# Minibinder mutations against an Actinomycetes HTH marR-type domain-containing protein

Target, the HTH marR-type domain-containing protein: MSKQSAGVLVDQLERLGYVRRVPDPVDGRARLIVIEQRGRRAVEVVAATLGEILSEWKAYLGTRNFALLQQILEQLREITDPYAR

Starting binder: EALAYILSRAFKRLAKTNPELFRLLMREIKRRAKRNGSEDDFKFVFSRFAARAEESGDTRLYYFFDRLARAFLTDDDDDDDDDDAEEAALALAA

Backbone model:
């Protein structure tokens, strides 16, 4: 069991301004995690970064070679991994 | 919200179906995050996905995203990053 927990990460993210804890208006003993503007923009940053990488890989390899690479690796997984299907 | 859900499903699906490509992708993601100063953004997003998995009781998915989030906490830049991505993929494969 990891010594780090989701609670420790949430505390750090709250200090960084990604989220804020607020009381749950339905259950006053509970806390809700509210996503701040920085947190909403973080999702966009992650998506943009992923898209840029994939676009660059496709541009370098060509769409056919990139798709072929994916197919080859998936086929090898199907031979060695019973969960691949 | 829809974008976050789509991203969560994409990372999970790629890691399960094509772990070698996923490992290469995570390596490139980390390099760009360091270059652009966006490591905290990735940490937040993966931590968010881990929290959702924990709420749904999906322990394997929780450890998957938790390990990905931890890849952006440490200042050890050299050799352990590939291990974190591989460990996360293995958690899903079980």
């Amino acid at each position: 069991m990891s010594k780090q927990s989701a609670g420790v990460l949430v505390d750090q993210l709250e200090r960084l301004g990604y989220v804020r804890r607020v009381p749950d208006p339905v259950d006053g003993r509970a806390r809700l995690i509210v996503i701040e503007q920085r947190g909403r923009r973080a999702v966009e940053v992650v998506a943009a970064t992923l898209g840029e990488i994939l676009s660059e890989w496709k541009a370098y390899l060509g769409t056919r070679n990139f798709a072929l690479l994916q197919q080859i690796l998936e086929q090898l997984r199907e031979i060695t991994d019973p969960y691949a299907r | 919200e829809a974008l976050a859900y789509i991203l969560s499903r994409a990372f999970k699906r790629l890691a399960k179906t094509n772990p070698e490509l996923f490992r290469l992708l995570m390596r490139e993601i980390k390099r760009r995050a360091k270059r652009n100063g966006s490591e905290d953004d990735f940490k937040f997003v993966f931590s968010r996905f881990a929290a959702r998995a924990e709420e749904s009781g999906d322990t394997r998915l929780y450890y998957f995203f938790d390990r990905l989030a931890r890849a952006f906490l440490t200042d050890d830049d050299d050799d352990d990053d590939d291990d974190d991505a591989e460990e996360a993929a293995l958690a899903l494969a079980a």

All structures here, and every gain, loss or lack of change in binding, come from computation rather than measurement.

## Step 1: N18L + L25I + A93N

Mutating the starting binder with N18L + L25I + A93N left predicted binding about the same. The binder's loop residue 18 gained packing against target L73, while I25, in its second helix, kept target W57 but lost L50 and I53. Residue 93 stayed clear of the target. The gains and losses may have offset each other, and the starting sequence remained the working design.

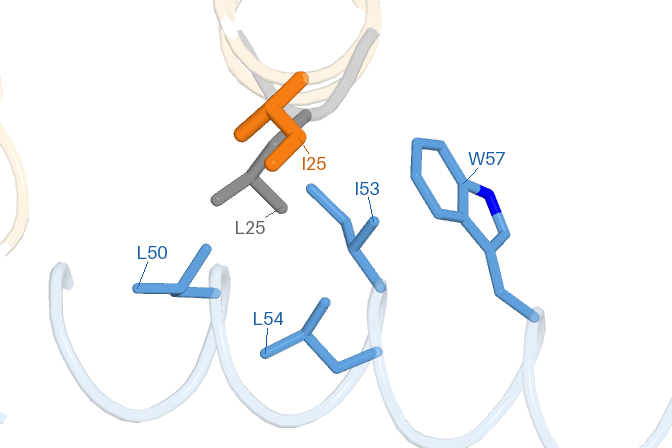
L25I beside target L50, I53, L54 and W57, with the old side chain in gray, the new one in orange and target residues in blue. These views use one predicted model apiece and draw its polar contacts as dashes; a bond that most other predictions lack is treated as absent in the text.

## Step 2: E20L + I29M + A51I

E20L + I29M + A51I was predicted to improve binding. In the binder's second helix, L20 packed against target L73 and L76, where glutamate had made no stable contact, and the longer M29 reached target L50 as well as I53. In the third helix, I51 met target L9, which alanine had not reached. Each mutation added hydrophobic contact, which probably explains the gain, though their shares cannot be separated. All three entered the working design.

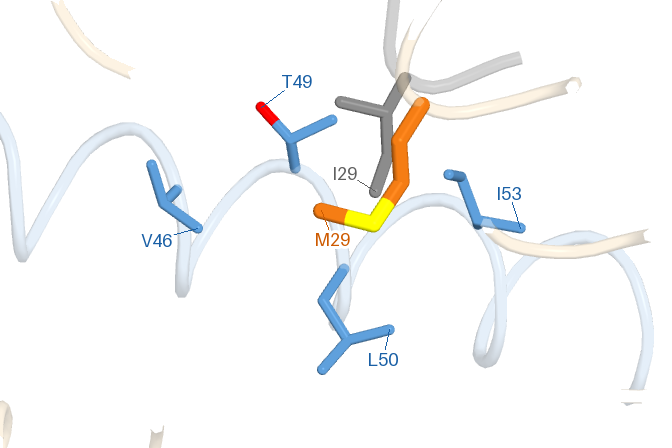
I29M with target V46, T49, L50 and I53.

## Step 3: R48Y + E54F + Y62Q

With R48Y + E54F + Y62Q, the binder outperformed the working design in silico by a wide margin. Binder R48 and E54, both in the third helix, had only grazed the target. Y48 now packed against target V19, and F54 lay across target M1, S2, K3 and A6. From the fourth helix, Q62 touched target M1 and hydrogen-bonded to its backbone, where tyrosine had made no lasting contact.

The added packing and hydrogen bond apparently outweighed the loss of hydrogen bonds from binder D40 and D41 to target Y18. The three mutations were kept together.

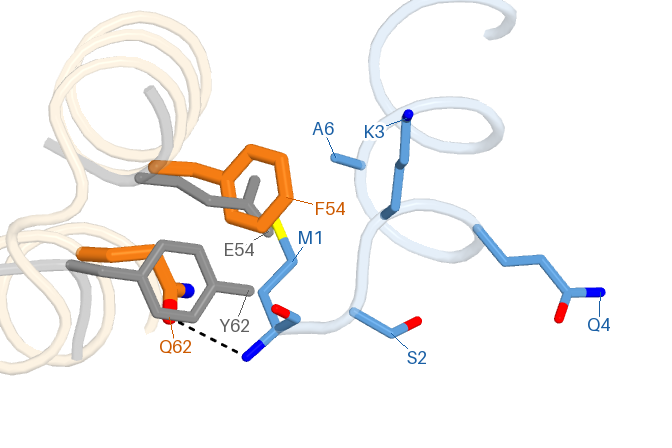
E54F + Y62Q with target M1, S2, K3, Q4 and A6.

## Step 4: L25I + D41S

L25I + D41S was predicted to improve binding. Binder I25 again gave up target L50 and I53 while keeping W57. S41, in the binder's third helix, touched target V45 in addition to A42. Removing a charge beside these nonpolar residues may have helped, but neither mutation was tested alone. Both joined the working design.

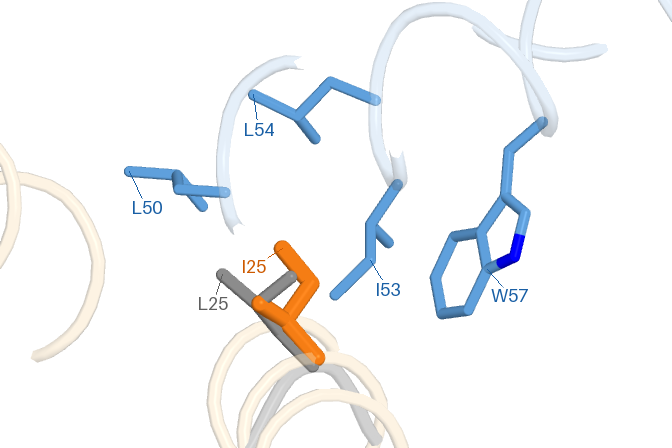
L25I with target L50, I53, L54 and W57.

## Step 5: R52K + E86D + L90R

R52K + E86D + L90R made no clear difference in silico. Binder residue 52 still only brushed target I33, and residue 86 stayed out of contact. R90, in the binder's last helix, kept target Y83 but lost P82, suggesting that this loop contact matters little. The working design was unchanged.

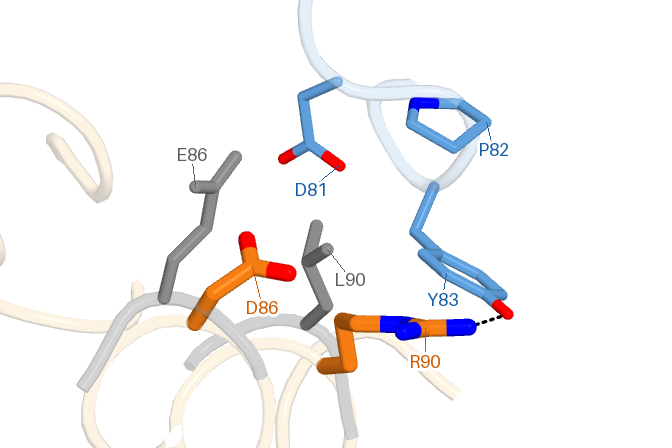
L90R + E86D near target D81, P82 and Y83.

## Step 6: L24M + Q62E + L90R

Predicted binding held level with L24M + Q62E + L90R. Binder M24 packed against target W57 as leucine had, and E62 preserved both the packing on target M1 and the hydrogen bond to its backbone. R90 again touched only target Y83. The chemistry of the contacts was largely conserved, and the mutations were not adopted.

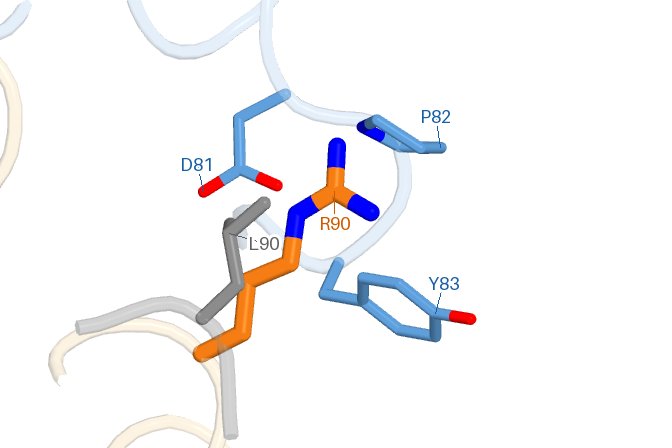
L90R near target D81, P82 and Y83.

## Step 7: R32K + Q62N

The R32K + Q62N variant matched the working design in silico and was set aside. In the binder's second helix, K32 kept the salt bridge to target E56 and added one to E52, although binder E28 now sat close to the like-charged E56. The shorter N62 lost its packing on target M1 but still hydrogen-bonded to the backbone. Retaining these polar interactions may have been enough.

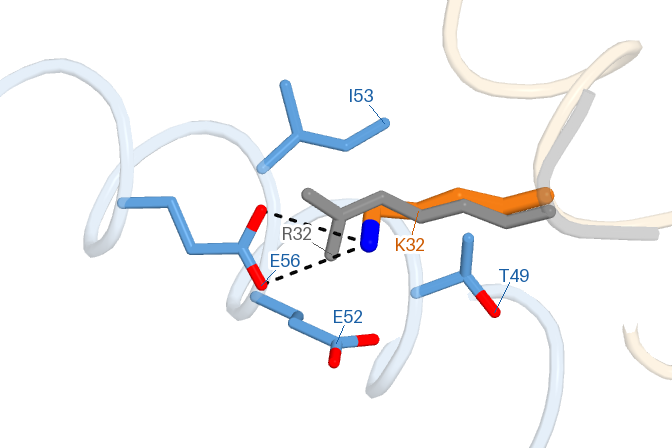
R32K with target T49, E52, I53 and E56.

## Step 8: E1M + N18L

E1M + N18L had little effect on predicted binding. At the binder's N-terminus, M1 packed against target I35 and R40, where glutamate had only skimmed I35. Binder L18 exchanged a hydrogen bond to the backbone of target Q70 for packing on that residue. With no net benefit, neither mutation was kept.

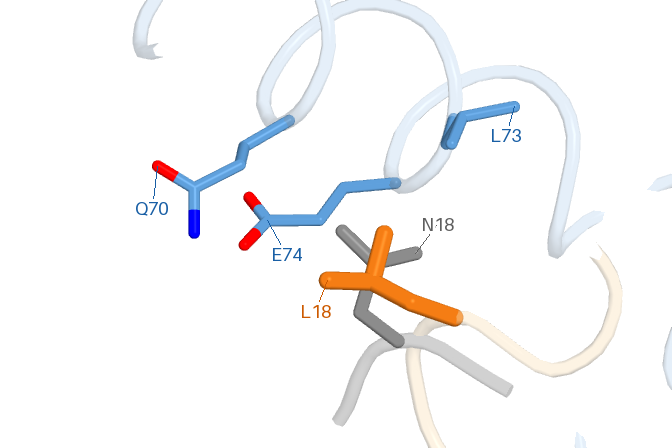
N18L with target Q70, L73 and E74.

## Step 9: N18L + Q62M + L90R

N18L + Q62M + L90R was predicted to impair binding and was dropped. Binder L18 and R90 behaved as in the preceding steps, where both had appeared in neutral variants. M62 still packed against target M1 but lost the backbone hydrogen bond that glutamine, glutamate and asparagine had all made. That loss is a plausible cause, although binder L20 also lost target L76, and binder F54 lost target M1.

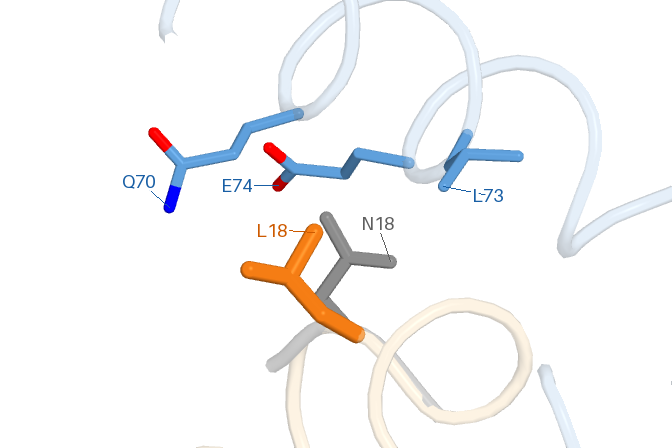
N18L shown against target Q70, L73 and E74.

## Step 10: L7K + M29Q

The binder carrying L7K + M29Q underperformed badly in silico. In its first helix, L7 had packed against target V46 and A47. Lysine scarcely reached A47, and neighboring binder L3 lost its hold on target V43, E44 and A47. Binder Q29 kept target L50 and I53 but lost T49. A charge on this nonpolar face probably loosened the first helix's packing, though the step did not isolate L7K. The pair was rejected.

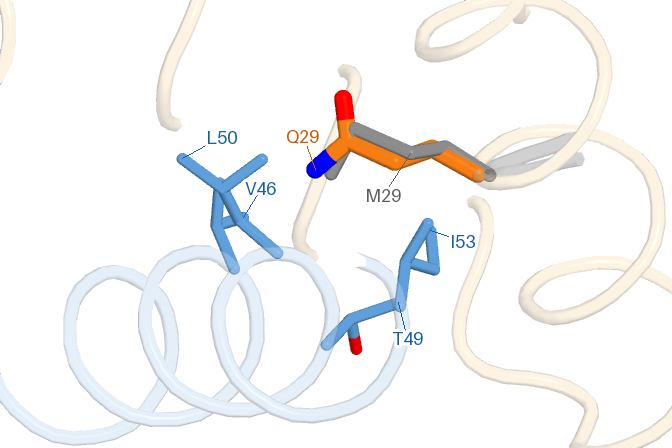
M29Q with target V46, T49, L50 and I53.

## Step 11: P19A + L20I

P19A + L20I was predicted to impair binding. At the start of the binder's second helix, A19 lost proline's contact with target R77, and I20 kept target L73 but not L76. Isoleucine is as hydrophobic as leucine but branches nearer the backbone, so shape may matter here. The working design kept P19 and L20.

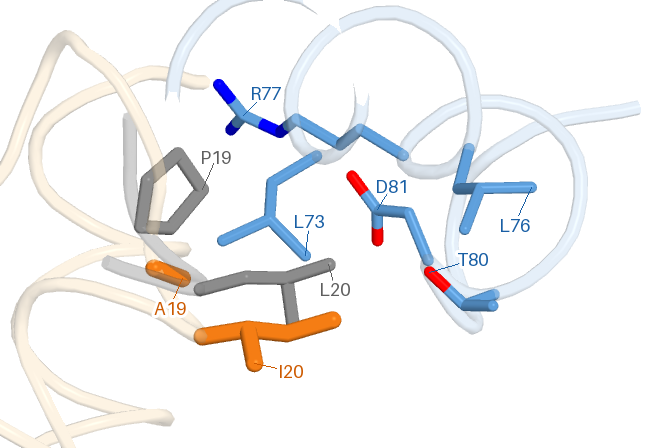
L20I + P19A with target L73, L76, R77, T80 and D81.

## Step 12: E1W + R32Q + F54M

E1W + R32Q + F54M underperformed in silico and was not carried forward. Binder W1, like glutamate, hardly touched target I35. The uncharged Q32 still packed against target T49 and I53 but could not form the salt bridge to E56. Binder M54 kept target A6 while losing M1, S2 and K3. The lost charge pair may have contributed, but its cost cannot be separated from the other changes.

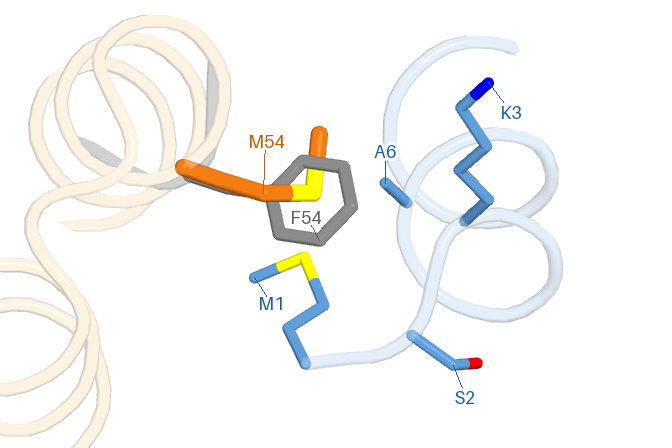
F54M with target M1, S2, K3 and A6.

## Step 13: F11L + R32W + F42W

F11L + R32W + F42W was predicted to impair binding severely. In the binder's first helix, the smaller L11 lost target V46 and only grazed L50. W32 packed against target T49, E52 and I53 without a salt bridge. Binder W42 kept phenylalanine's partners, target V46 and T49, but nearby binder M29 and S41 lost contacts, possibly through crowding. Any of the three could have contributed, and all were discarded.

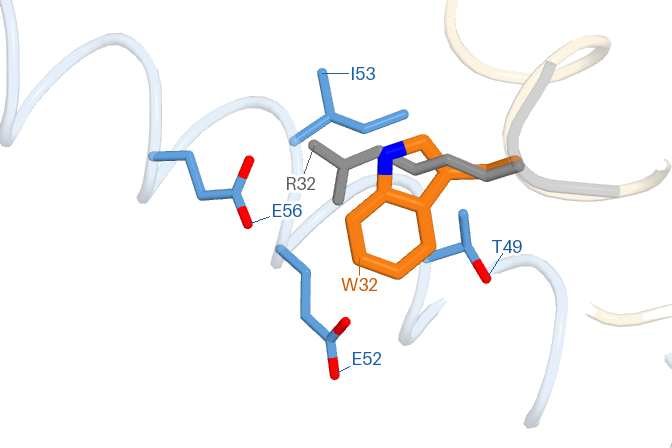
R32W with target T49, E52, I53 and E56.

## Step 14: V45T + F54H

V45T + F54H was roughly neutral in silico. Threonine is close to valine in shape, and binder T45 kept target V43 and V46 while hydrogen-bonding to the backbone of A42. Binder H54 retained only target A6, as methionine had in step 12. Either the wider reach of F54 is dispensable or the new hydrogen bond compensated. The working design stayed as it was.

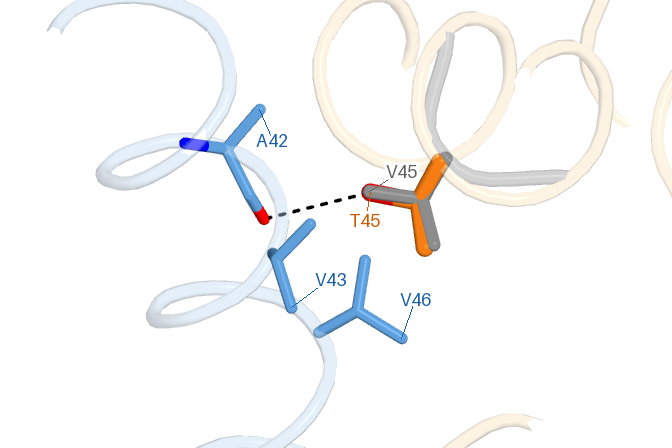
V45T with target A42, V43 and V46.

## Step 15: E28V + R52L

Predicted binding barely moved with E28V + R52L. The shorter binder V28 kept target I53 but lost W57, as binder L24 also did, and L52 made no persistent contact. These contacts with target W57 therefore appear expendable. Neither mutation was retained.

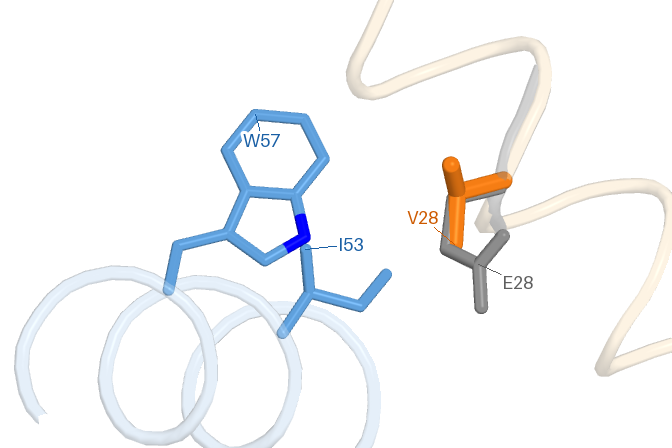
E28V with target I53 and W57.

## Step 16: E1M + F44V + I51W

E1M + F44V + I51W underperformed the working design in silico and was rejected. Binder M1 only brushed target R40. In the binder's third helix, F44 had filled a pocket lined by target L13, Y18, V19, I35, G39 and A42, whereas valine reached only L13 and Y18. The bulky W51 traded target L9 for A6 and I33, and binder Q62 lost its hydrogen bond to target M1. An underfilled pocket is a likely cause, though the tryptophan may also have disturbed its neighbors.

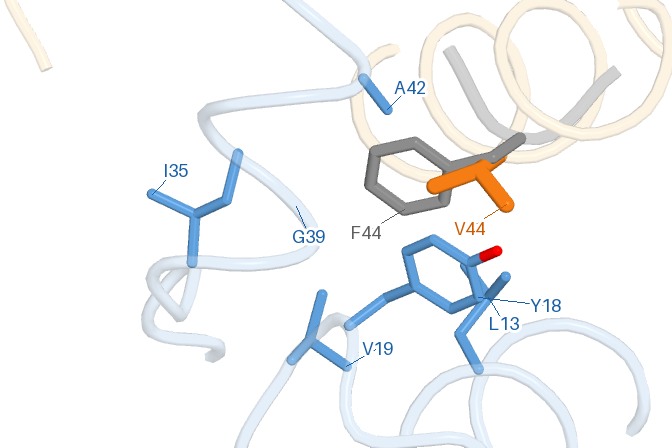
F44V with target L13, Y18, V19, I35, G39 and A42.

## Step 17: L20A + R32F

A large loss of binding was predicted for L20A + R32F. Binder A20 reached neither target L73 nor L76, and its neighbors N18, P19 and L21 lost contacts with target Q70 or R77. Binder F32 lay against target E52 and E56 with no charge to pair with them. Both changes echoed earlier losses at these positions, so both may have contributed. The working design was left alone.

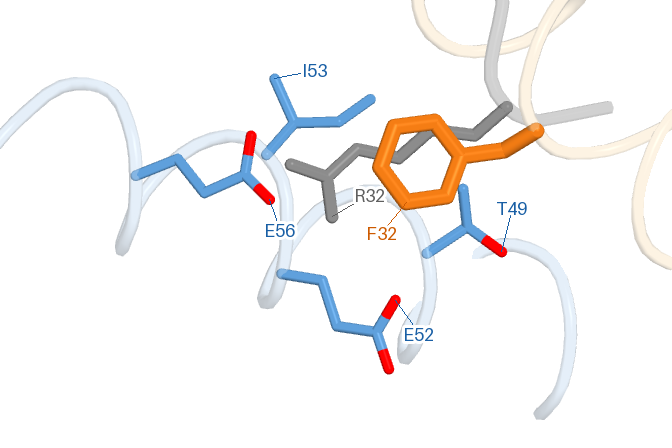
R32F with target T49, E52, I53 and E56.

## Step 18: M29Q + I51F

M29Q + I51F performed about as well as the working design in silico and did not replace it. Binder Q29 kept only target I53. F51 lost target L9, kept V10 and gained A6 and I33, while binder R52 formed a hydrogen bond to the I33 backbone. The tolerance of M29Q here points to L7K as the main problem in step 10, unless I51F masked a cost.

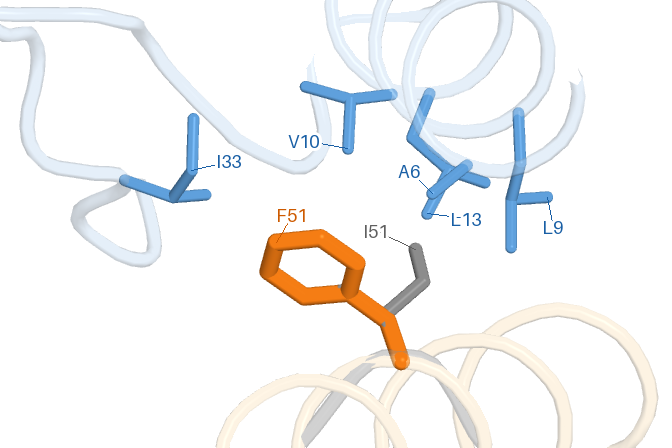
I51F with target A6, L9, V10, L13 and I33.

## Step 19: E1T + L24M + S41L

E1T + L24M + S41L left predicted binding essentially unchanged. Binder T1 touched target R40, M24 stayed on target W57, and L41 added target Y18 to A42 and V45. The contacts do not explain why the extra packing brought no gain. The mutations were not kept.

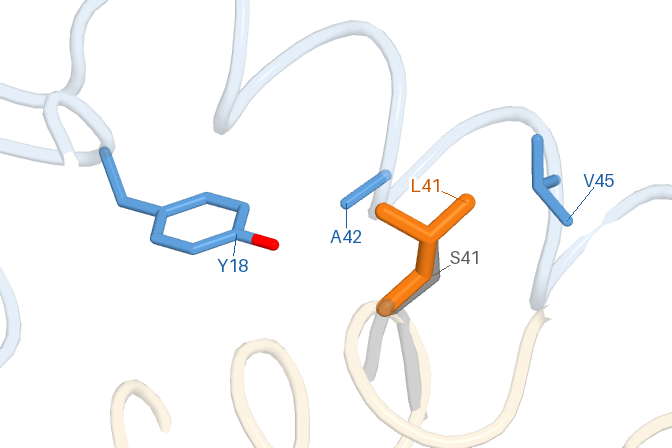
S41L with target Y18, A42 and V45.

## Final design

The best design came from step 4 and carried E20L + L25I + I29M + D41S + R48Y + A51I + E54F + Y62Q. It far outperformed the starting binder in silico, and its interface was modelled with confidence.

Final binder: EALAYILSRAFKRLAKTNPLLFRLIMREMKRRAKRNGSEDSFKFVFSYFAIRAFESGDTRLQYFFDRLARAFLTDDDDDDDDDDAEEAALALAA

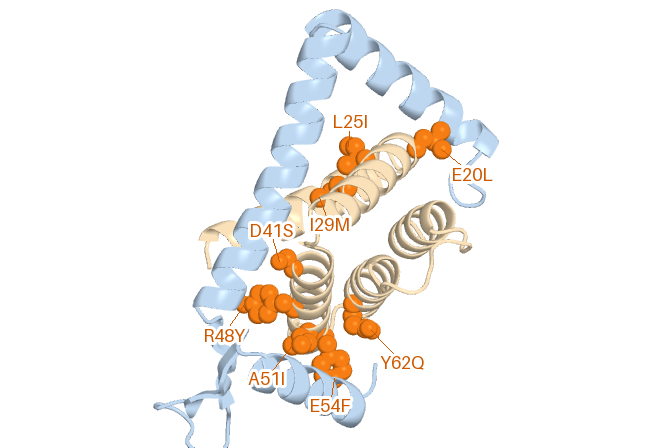
The final complex, with the target in pale blue, the binder in pale orange and side chains that differ from the start as orange spheres.

## What the target wants from a binder

The predictions favored broad hydrophobic coverage with a few well-placed polar groups, although mutations always came in combination, so individual roles are inferred. Binder L3, L7, F11, F42 and V45 covered the target helix around V43, V46 and A47. F44 filled the pocket around target L13, Y18 and I35, with Y48 beside it. Leucine at binder position 20 suited target L73 and L76. Isoleucine or phenylalanine at 51 suited the patch around target V10, and F54 covered the target's N-terminus, where histidine was also tolerated alongside V45T.

The favored polar features were arginine or lysine at binder position 32, facing target E52 and E56, and a side chain at 62 able to hydrogen-bond to the backbone of target M1. Binder positions 1, 24, 28, 52 and 90 appeared permissive.

The predictions argued against a charge at binder position 7, smaller side chains at 11, 20 or 44, disturbing the P19 and L20 pair, and removing the positive charge at 32 or the hydrogen bond at 62.